The target was gliding motility protein GldN from Flavobacteriaceae.

Target sequence: MRLNKFFLSALFLVSSFGVMAQNYLLNAKSPDEITDKGIEDIMAEADGPIPYPHINENDILFSKMVWETIPLDERANLIYYYPERETEERKPLFKVLLDAVKSKDITEIYESDDFKVKLNFEQLKDKFTRKDTMPEGFDQLLFGEQIDPQFIVEYTLEPTDVVEYHIKGVWYFDRNAGELKYRILGIAPVVYDINTKRYAKEEWQAIELFWIFYPDPNVRNVLFSNYAFNEKNPRKKINFDYLFNARRFSGTIYKVENIQDITISEQVGENAWFQLMEAERIKENIRNMEDDLWSN

Starting minibinder: DEEFEKGMVNDMIDLYLNALSHKDEKAMRKTRKFLKWFAEIMARGGNDLEELSRFLRDYGEFEEEYYRELRKR

All structures and changes in binding described here came from computer evaluation of predicted interfaces, not from measurement.

The first binder variant, p.Tyr67Ile, left predicted affinity about the same. The binder shifted, but neither tyrosine nor isoleucine at this helix 3 position kept in contact with GldN. The starting design remained the running best.

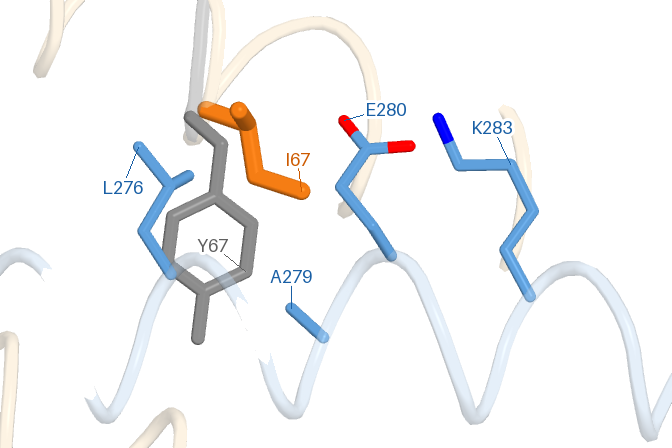
The p.Tyr67Ile site, with the old side chain gray, the new one orange, and target Leu276, Ala279, Glu280 and Lys283 blue. The close-ups each come from a single predicted structure, whose polar contacts are dashed; the text follows the consensus of the predictions, so the two can differ.

With p.Lys23Ile, predicted affinity was far lower. The lysine, in a binder loop, had only grazed target Ser250, Gly251 and Thr252, yet the variant could not be placed reliably. A branched hydrocarbon may suit that polar patch poorly, but such light contacts hardly explained so large a loss.

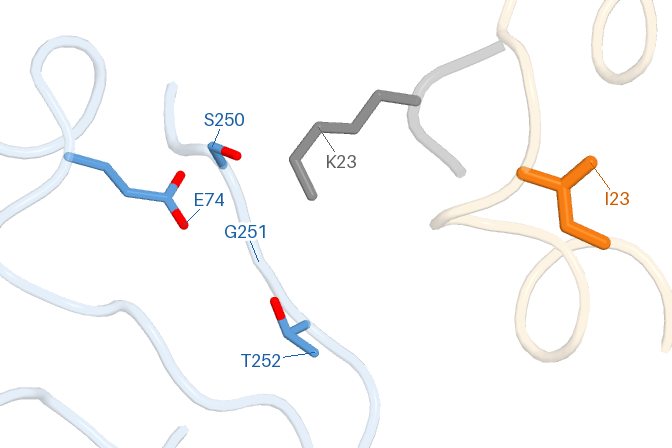
The p.Lys23Ile substitution on the earlier pose, with target Glu74, Ser250, Gly251 and Thr252.

The p.Leu17Trp variant was predicted to bind far worse. From helix 1, the leucine had nestled against target Lys64, Val66, Trp171 and Ile253, all on strands. No dependable pose emerged with tryptophan, suggesting that its double ring was too large for a spot that leucine already filled.

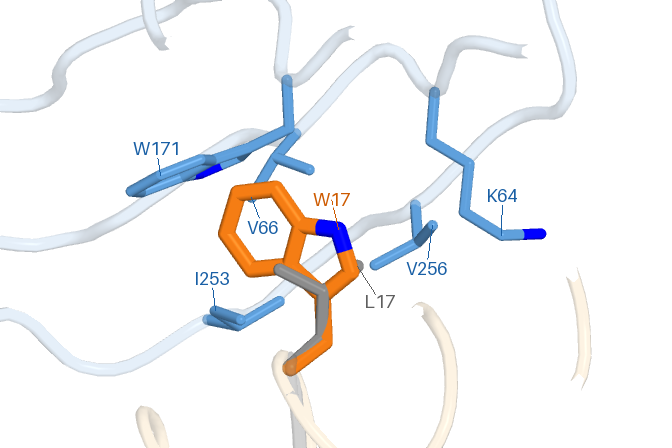
The p.Leu17Trp substitution on the earlier pose, with target Lys64, Val66, Trp171 and Ile253.

In helix 2, p.Leu35Ile gave lower predicted affinity. Like leucine, isoleucine lay against target Phe173 and Leu180, but the binder moved and its Lys36 lost a hydrogen bond to the backbone of target Ala177. Isoleucine branches closer to the main chain, which may have altered the fit enough to disturb its neighbor.

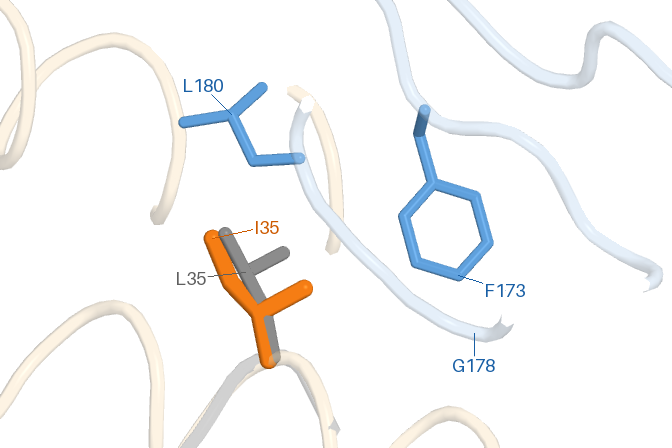
The p.Leu35Ile site in the new pose, with target Phe173, Gly178 and Leu180.

Predicted affinity was far lower for p.Asp14Asn. The helix 1 aspartate had formed a salt bridge with target Lys64, whereas the variant's placement was uncertain. Asparagine is nearly the same size but neutral, so the negative charge was probably what mattered.

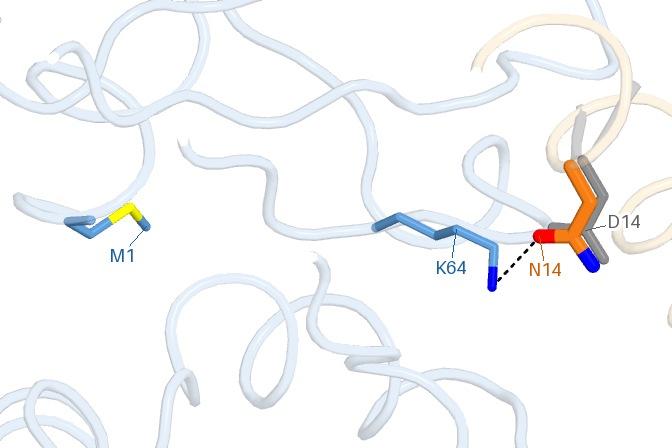
The p.Asp14Asn site, with target Met1 and Lys64.

The helix 1 variant p.Lys6Met was predicted to bind worse. Lysine had rested against target Leu61, as its long hydrocarbon stem allows. Methionine could in principle do likewise, but it yielded no trustworthy pose, and the contacts left the loss unexplained.

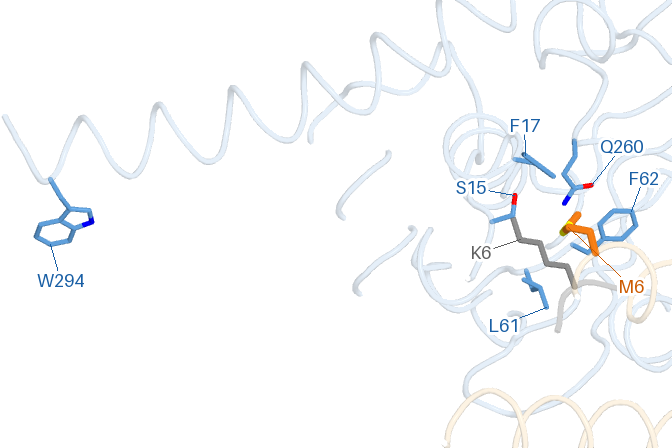
The p.Lys6Met site, with target residues including Leu61, Phe62, Gln260 and Trp294.

For p.Lys23Ala/p.Ala39Arg, predicted affinity was far lower. Binder Lys23 had skimmed target residues 250 to 252, and Ala39 in helix 2 had sat against target Phe173; the variant had no well-defined position on GldN. A long, charged arginine may have crowded the aromatic ring, but trimming the lysine could also have contributed.

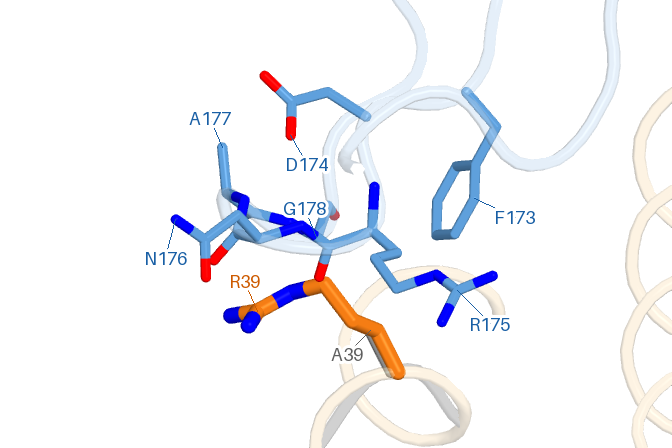
The p.Ala39Arg substitution on the earlier pose, with target Phe173 through Gly178.

The pair p.Asp11Glu/p.Tyr67Pro was predicted to bind worse. Neither position had a lasting target contact before or after, although the binder shifted and its Glu5 gained a salt bridge with target Arg175. Proline may have disrupted helix 3 where isoleucine had been tolerated, but its effect could not be separated from that of the glutamate.

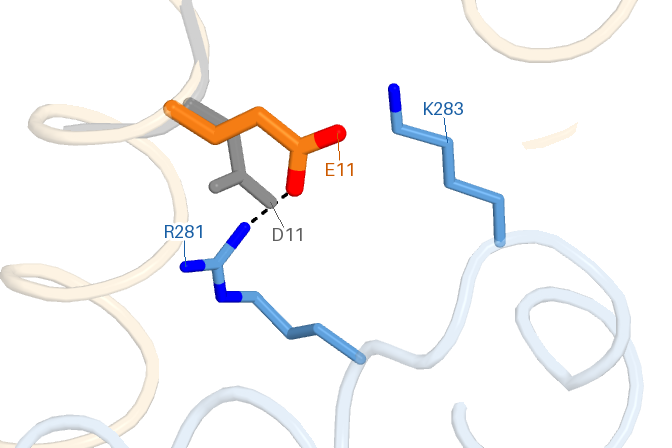
The p.Asp11Glu site in the new pose, with target Arg281 and Lys283.

The substitution p.Tyr16Thr made predicted affinity far lower. The helix 1 tyrosine had leaned on target Trp171 and Leu180, and without it the complex could not be modelled with confidence. Threonine was probably too short to cover these hydrophobic residues as a broad ring could.

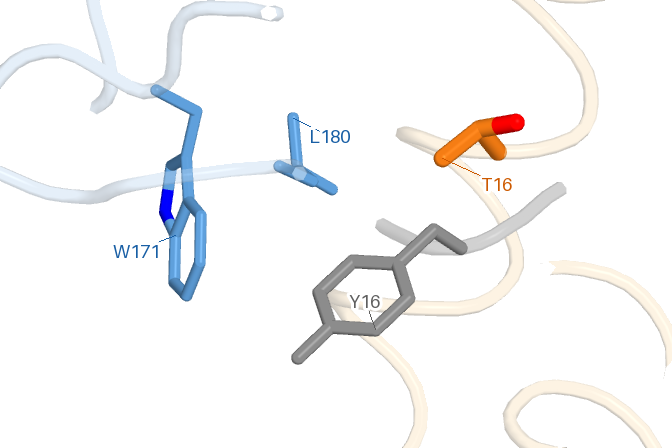
The p.Tyr16Thr substitution on the earlier pose, with target Trp171 and Leu180.

A variant with two helix 1 substitutions, p.Ile13Tyr/p.Ser21Leu, was predicted to bind far worse. Binder Ile13 had fitted against target Phe62, Lys64 and Leu180, while binder Ser21 had just reached target Ile253. With both enlarged, no reliable arrangement was found. Crowding at the more enclosed position 13 was plausible, though neither substitution was tested alone.

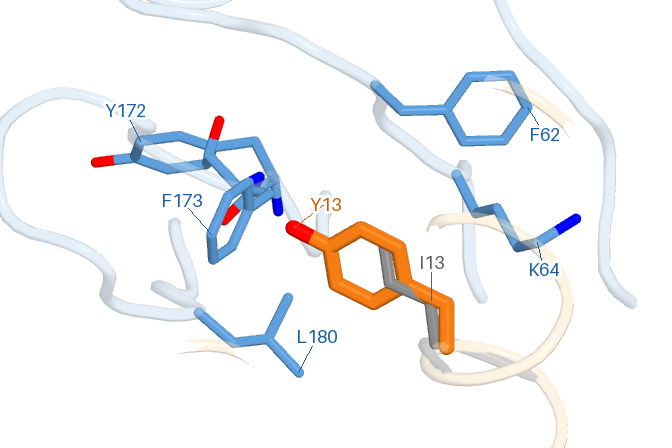
The p.Ile13Tyr substitution on the earlier pose, with target Phe62, Lys64, Phe173 and Leu180.

With p.Asp11Tyr/p.Ala43Lys, predicted affinity was higher. Alanine at position 43 in helix 2 had made no consistent contact, whereas lysine lay against target loop residue Asn176 and hydrogen-bonded to its backbone. Position 11 in helix 1 had no steady partner as either aspartate or tyrosine. The pose also shifted, settling binder Lys23 against target Ser250. The new lysine's reach and hydrogen-bond donor offered a plausible explanation, but the gain could be credited only to the pair. Both substitutions were carried forward in the new running best.

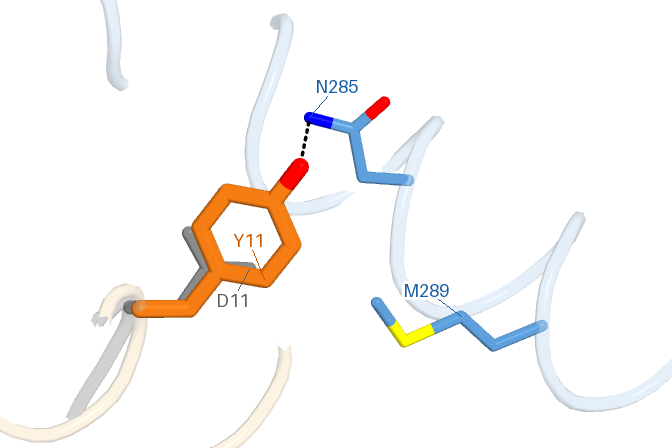
The p.Asp11Tyr site in the new pose, with target Asn285 and Met289.

Against this running best, p.Ala39Leu/p.Glu64Lys was predicted to bind far worse. Binder Ala39 had touched target Phe173, while Glu64 in binder helix 3 had no regular target contact; the variant could not be positioned with any certainty. Both variants that enlarged position 39 thus fared badly, suggesting little room beside the ring, although each carried a second substitution.

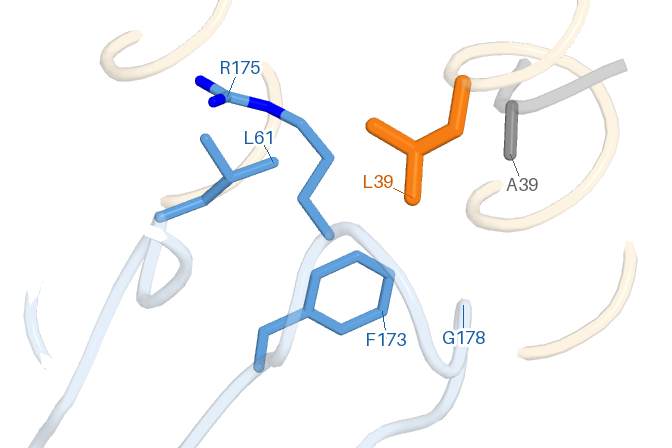
The p.Ala39Leu site, with target Leu61, Phe173, Arg175 and Gly178.

The p.Asn10Asp variant was predicted to bind far better. The helix 1 asparagine had lain against target Phe62 and hydrogen-bonded to target Lys64, while aspartate bonded to target Ser63 instead. As the pose shifted, binder Ile13 left target Phe62. Binder Lys23 exchanged its packing against target Ser250 for a hydrogen bond to it, and lost one to the backbone of target Gly251. A carboxylate is a strong hydrogen-bond acceptor and may also have benefited from the nearby positive charge of target Lys64, although it formed no salt bridge here. This variant became the running best.

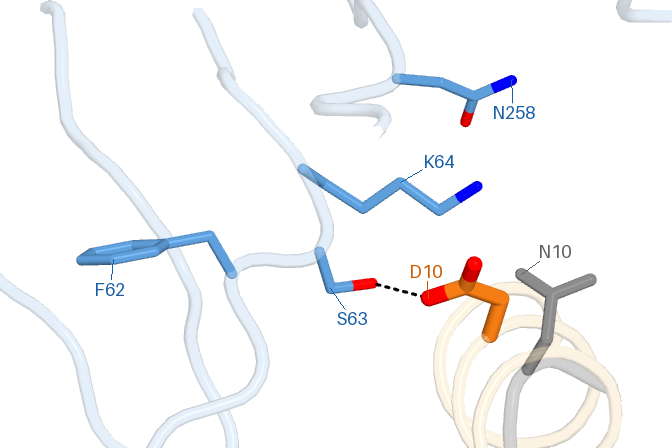
The p.Asn10Asp site, with target Phe62, Ser63, Lys64 and Asn258.

Predicted affinity was lower with p.Asp14Thr. The salt bridge from position 14 to target Lys64 disappeared, and threonine merely brushed target Phe274, Glu278 and Arg281. In the shifted pose, binder Asp10 gave up its hydrogen bond to target Ser63 and took over the salt bridge, while it and binder Ile13 both settled against target Phe62. This rearrangement may have compensated in part, but as with asparagine, a neutral residue appeared to serve position 14 less well. The substitution was not kept.

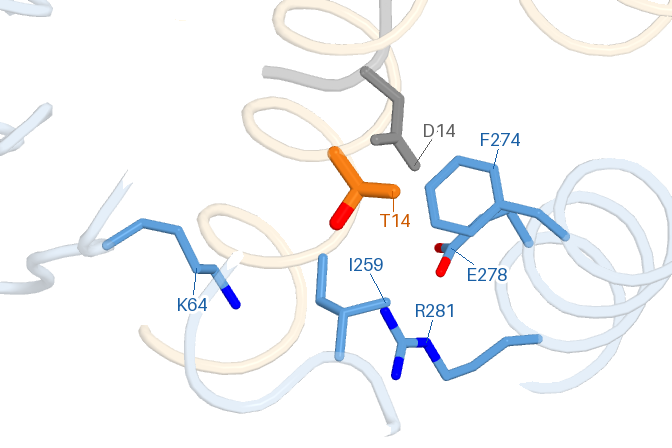
The p.Asp14Thr site, with target Lys64, Phe274, Glu278 and Arg281.

The best design overall was p.Asn10Asp/p.Asp11Tyr/p.Ala43Lys. It was predicted to bind far better than the starting design, and its interface was modelled with confidence.

Final sequence: DEEFEKGMVDYMIDLYLNALSHKDEKAMRKTRKFLKWFAEIMKRGGNDLEELSRFLRDYGEFEEEYYRELRKR

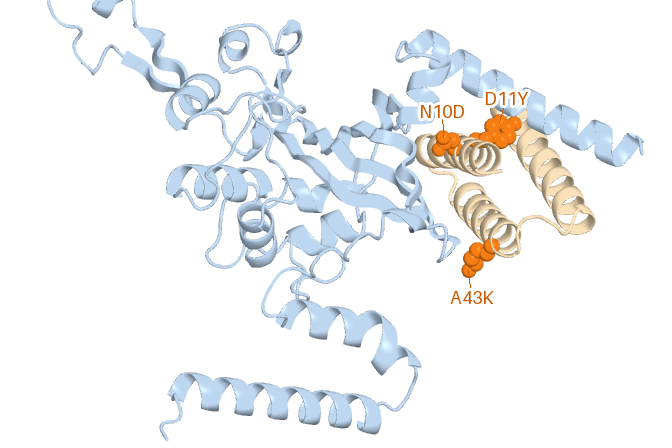
The whole final complex, with the target pale blue, the binder pale orange, and the side chains that differ from the start as orange spheres.

Taken together, the predictions favored a binder whose first two helices covered hydrophobic residues on the GldN strands with closely fitted side chains. In helix 1, medium aliphatic residues did much of this: Val9 met target Leu61 and Phe173, Ile13 met target Leu180, and Leu17 met target Lys64, Trp171 and Ile253. Binder position 16 favored an aromatic ring against target Trp171 and Leu180, and position 6 favored lysine over methionine beside target Leu61. Helix 2 presented Leu35 and the small Ala39 to target Phe173.

Around this core, the predictions favored aspartates at binder positions 10 and 14, facing target Ser63 and Lys64 respectively. Long, basic side chains supplied further hydrogen bonds, from binder Lys23 to target Ser250 and from binder Arg32 and Lys43 to the backbones of target Leu180 and Asn176. In the final model, binder Glu5 also paired with target Arg175 and binder Tyr11 rested on target Ile286, though the separate contributions of positions 5, 11, 32 and 43 were not established.

The predictions disfavored neutralizing binder Asp14, shrinking Tyr16, enlarging Leu17, moving the branch of Leu35, and making Lys6 or Lys23 hydrophobic. On the weaker evidence of paired substitutions, they also argued against added bulk at binder positions 13 and 39 and against proline in helix 3.